Client: My target is a type III secretion system chaperone-like protein: MERFIQSVYDHFELLPDEDNVFNVDEDTFIYLGEQSDVITLLCPCFPVPHEQHSLMALLALNCQGDTIYGAEEGIVVARRVVDTEASAVDMAQHFNAFIGDIFSAKKFFVPG

My starting design is an 80-residue minibinder: QSLREILREALEEFIDSLDGEDAEALAWLKKHYDIESAVSFAPRFARGLGGDDEDSEEMAVRFLRHVLRMMIRYARREIQ

Where does it sit?

Consultant: Mainly its third and fourth helices lie across the target's strands and loops. The target offers a hydrophobic surface, including F29, Y31, L42, P44, F46, P47 and I75, and the acidic pairs D17/D19, E26/D27 and E72/E73. Every structure and outcome here is a prediction, with nothing measured.

Client: How does the Y74W, R77E variant stack up against the starting design?

Consultant: Far behind in predicted binding. In helix 4, W74 loses the tyrosine's contact with target F46. E77 gives up a salt bridge to target D27 and only grazes P111 and G112. Adding negative charge near an acidic loop may contribute.

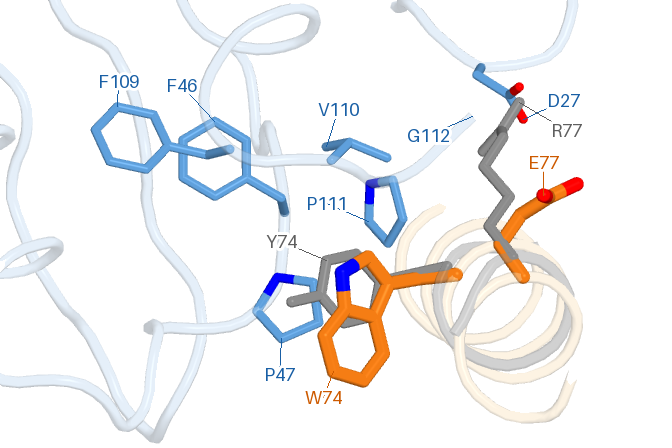
Y74W and R77E near target D27, F46 and P111, with old side chains gray, new ones orange and target residues blue. In every panel, a dashed line is a polar contact in that particular model; the text follows the consensus of the predictions, so the two can differ.

Client: Explain what F41W with Y74H does to binding.

Consultant: It is predicted to impair binding severely. In helix 3, W41 reaches target I75 and hydrogen-bonds to E73's backbone, but leaves E72 and V77. The smaller H74 keeps P47 while losing F46, V110 and P111. Either change could be responsible.

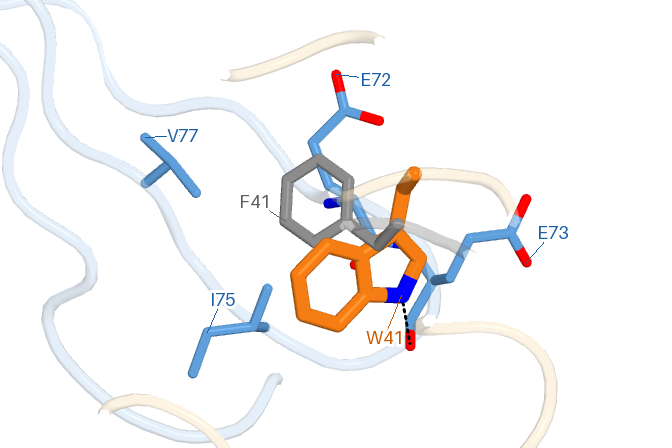
F41W beside target E72, E73, I75 and V77.

Client: Does L49F with F63L help or hurt?

Consultant: It hurts badly in the prediction. F49, in helix 3, adds contact with target L32 but loses the backbone hydrogen bond to E34. L63, in helix 4, keeps Y31 but no longer reaches P44.

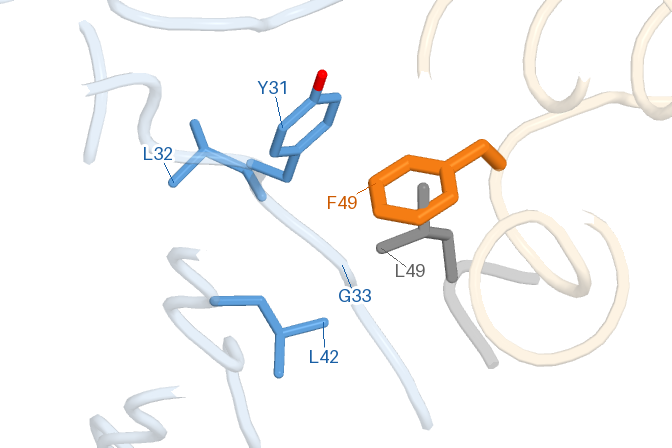
L49F near target Y31, L32, G33 and L42.

Client: Would F41H with R73Y disrupt binding?

Consultant: Yes, predicted binding is far worse. F41's hydrophobic ring becomes polar, and helix 4 loses the charge that paired R73 with target E26 and D27. The variant's placement is too uncertain to describe new contacts.

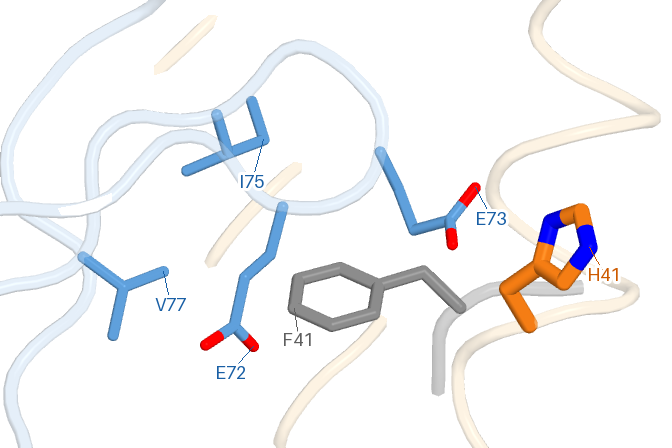
F41H with target E72, E73, I75 and V77.

Client: Would ordering F41L with L49F give me a better binder?

Consultant: No, a worse one is expected. L41 trades target V77 for I75, while F49 gains L32 but loses Y31 and the backbone bond to E34. That bond disappears in both L49F variants, so the ring may shift this end of the helix.

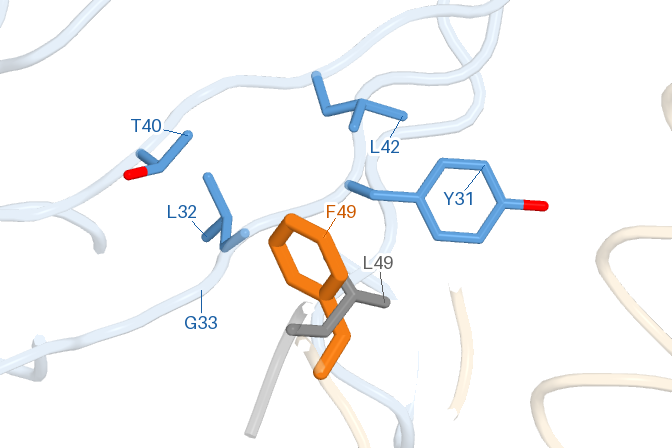
L49F beside target Y31, L32, G33 and L42.

Client: How does F41V with R77Q compare?

Consultant: Its computed binding falls far behind. The short V41 touches target E72 and E73 but misses V77. Neutral Q77 keeps P111 while losing V110 and the D27 salt bridge, and binder Y74 slips off F46.

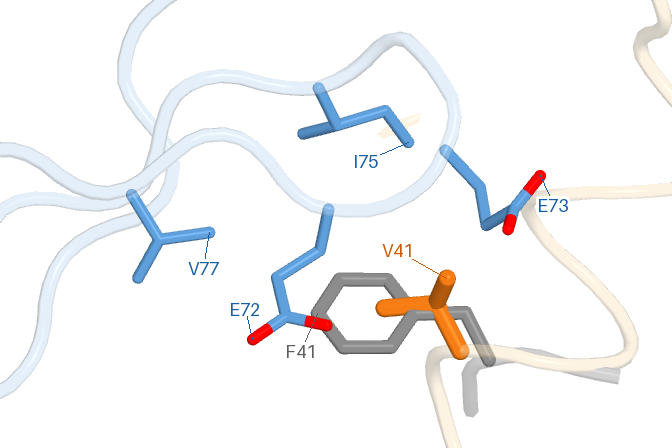
F41V near target E72, E73 and V77.

Client: What does F41V do alongside S37R?

Consultant: The pair impairs predicted binding. R37, in helix 3, replaces serine's hydrogen bond to the target E73 backbone with a salt bridge. V41 again misses V77, and binder F45 moves toward it, leaving Y31. The added charge may not make up for the lost ring.

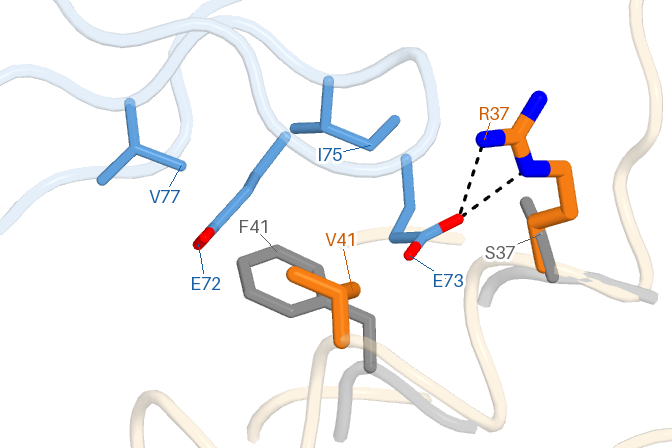
F41V and S37R by target E72, E73 and V77.

Client: Does R73N with E78M help or hurt?

Consultant: It helps in the prediction, and becomes the working design. N73 hydrogen-bonds to target D27 in place of arginine's salt bridges, and M78 rests on P111 as glutamate did. Methionine may suit proline's nonpolar ring better. However, binder R77's salt bridge and L49's backbone bond also vanish, so the contacts don't fully explain the gain.

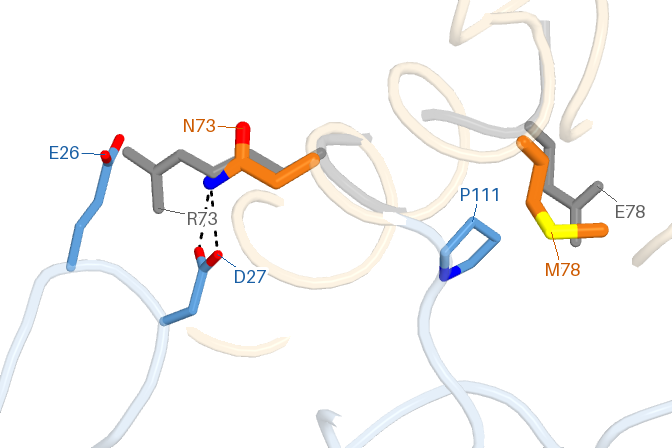
R73N and E78M near target E26, D27 and P111.

Client: Would adding E58R and H66N disrupt binding?

Consultant: No, predicted binding improves, and both mutations join the working design. In helix 4, E58 sat near the like-charged target D19, whereas R58 forms a salt bridge with it. N66 preserves histidine's contact with F29 and hydrogen bond to Y31. Relieving repulsion is a plausible cause, though neither mutation appears alone.

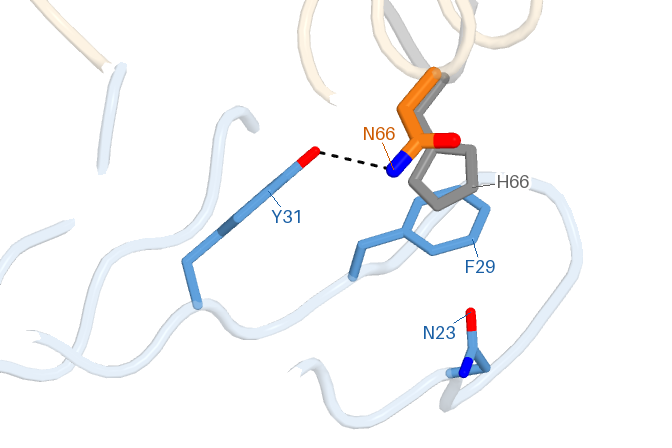
H66N beside target N23, F29 and Y31.

Client: Would R44K with N66I be a better one to order?

Consultant: No, it is expected to be far worse. In helix 3, R44's salt bridges to target E72 and E73 go, and K44 finds no stable partner. I66 still touches F29, but its hydrocarbon side chain cannot hydrogen-bond to Y31.

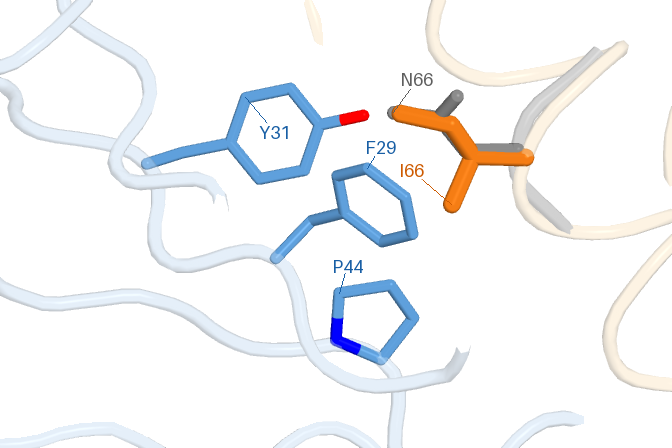
N66I near target F29, Y31 and P44.

Client: How does R62Y with M70V stack up against the working design?

Consultant: Behind it in modelled binding. Both lie in helix 4. Y62 hydrogen-bonds to target D17 but gives up the salt bridges to D17 and D19 and the bond to N23. The shorter V70 touches F29 instead of C45, F46 and P47.

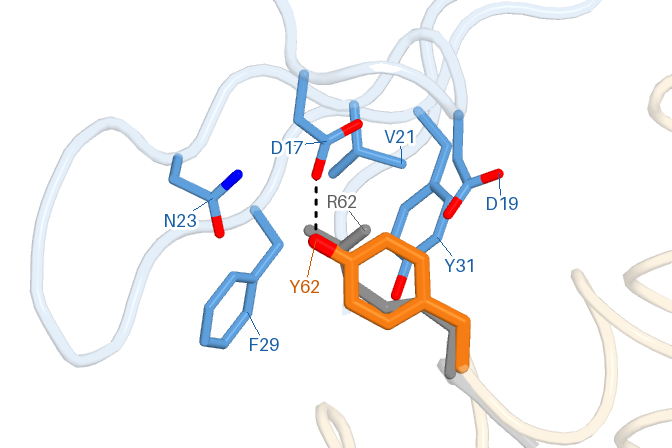
R62Y among target D17, D19, V21 and N23.

Client: Explain the effect of A38L with F41M.

Consultant: Predicted binding is about unchanged, so the working design stays. M41 keeps target E72, E73 and I75 but loses V77. Nearby in helix 3, L38 settles against I75, which alanine only brushed, perhaps compensating for the missing ring.

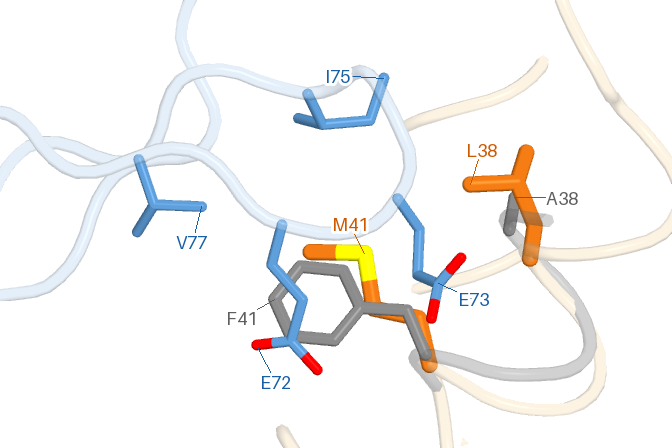
F41M and A38L near target E73, I75 and V77.

Client: Does F41R with R62Y help or hurt?

Consultant: It hurts greatly, by prediction. R41 forms a salt bridge with target E73 but abandons E72, I75 and V77, and binder F45 leaves Y31, L42 and P44. Y62 again lacks arginine's salt bridges. Charge seems a poor substitute for hydrophobic contact at 41.

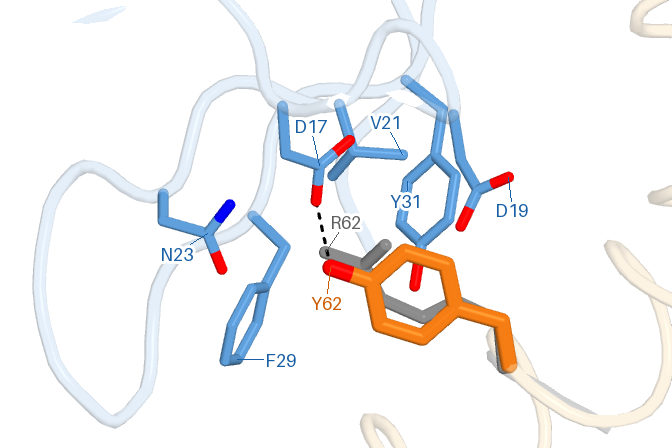
R62Y beside target D17, D19 and N23.

Client: Would L49N with R77K disrupt binding?

Consultant: Yes, it is predicted to weaken it. Leucine lay against target Y31 and G33, while the small, polar N49 only skims L32 and G33. K77 keeps P111 but loses V110. Both give up nonpolar contact, which may explain the decline.

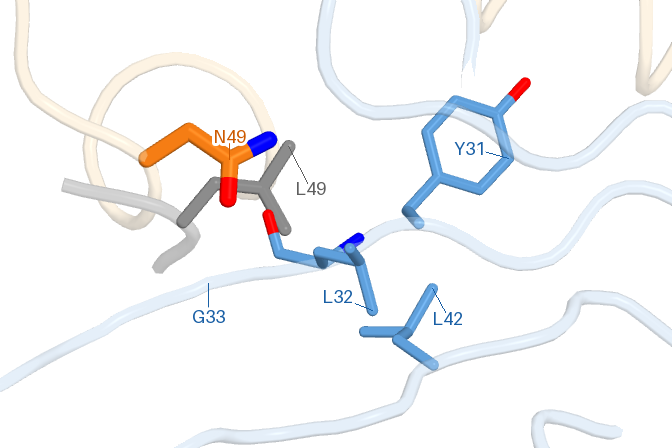
L49N near target Y31, L32 and G33.

Client: Would ordering S37K with M70Y get me a better binder?

Consultant: No, the prediction is much worse. K37 adds a salt bridge to target E73. Y70 gains D27 and a hydrogen bond to C45's backbone but loses P47, and binder R77 leaves P111. A rigid ring may fit less well than methionine, though the contacts don't explain so large a drop.

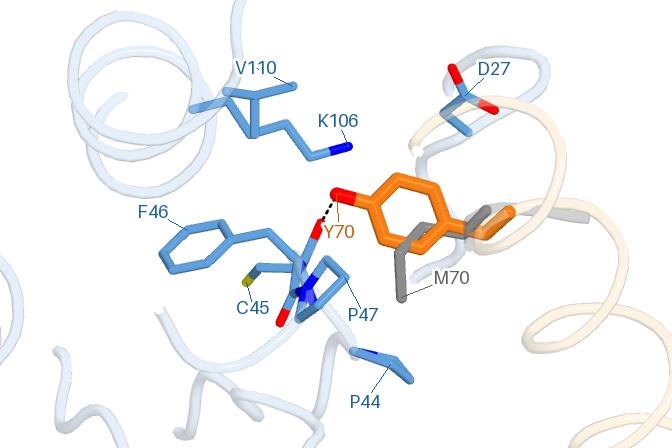
M70Y among target D27, C45, F46 and P47.

Client: Where does L49R with F63V stand?

Consultant: Roughly level in predicted binding, and it isn't carried forward. R49 leaves target G33 but keeps Y31, probably through its long nonpolar stem, and hydrogen-bonds to L32's backbone. V63 keeps Y31 and loses P44, which binder F41 now touches. Gains and losses may cancel.

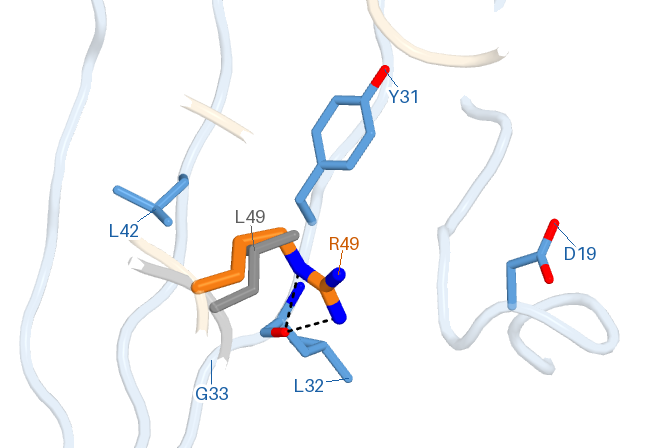
L49R near target Y31, L32 and G33.

Client: What does S37R with R44K do to binding?

Consultant: It leaves computed binding about the same. K44 pairs with target E72 but not E73, while R37 adds an E73 salt bridge that serine could not make. The two appear to share R44's former role.

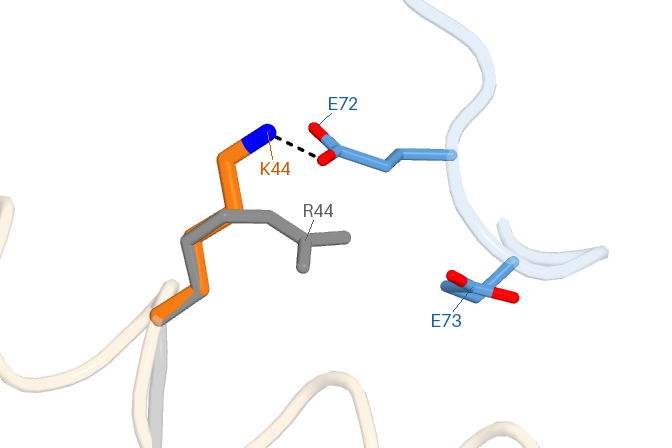
R44K beside target E72 and E73.

Client: So which design is best overall?

Consultant: The working design, carrying E58R, H66N, R73N and E78M. It is predicted to bind far better than the start, with a confidently modelled interface: QSLREILREALEEFIDSLDGEDAEALAWLKKHYDIESAVSFAPRFARGLGGDDEDSERMAVRFLRNVLRMMINYARRMIQ

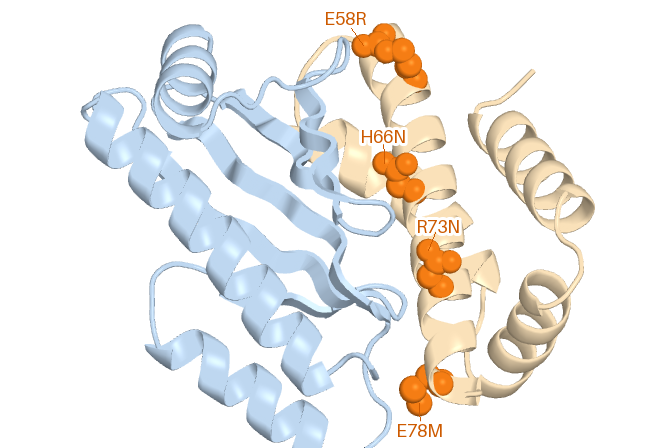
The final complex, with the target pale blue, the binder pale orange and the changed side chains as orange spheres.

Client: What does this target want from a binder?

Consultant: Since the mutations come in pairs, each position's role is an inference. The predictions favor hydrophobic coverage in the middle: binder F41 against target I75 and V77, F45 and F63 against Y31 and P44, and flexible M70 along C45 to P47. Position 49 seems to need contact with Y31 without a bulky ring, as leucine or arginine provides. Y74, R77 and M78 cover target P47, V110 and P111.

Around that, they favor positive charge at binder 58 and 62 for target D17 and D19, and at 44, or 37 and 44 together, for E72 and E73. Asparagine at 66 and 73 supplies hydrogen bonds to target Y31 and E26/D27.

They argue against acidic side chains facing these acidic patches, losing the hydrogen bond at 66, and replacing R62, M70, Y74 or R77. Replacing F41 holds level only as methionine alongside L38. An extra salt bridge does not by itself promise better predicted binding, especially when hydrophobic contact is lost with it.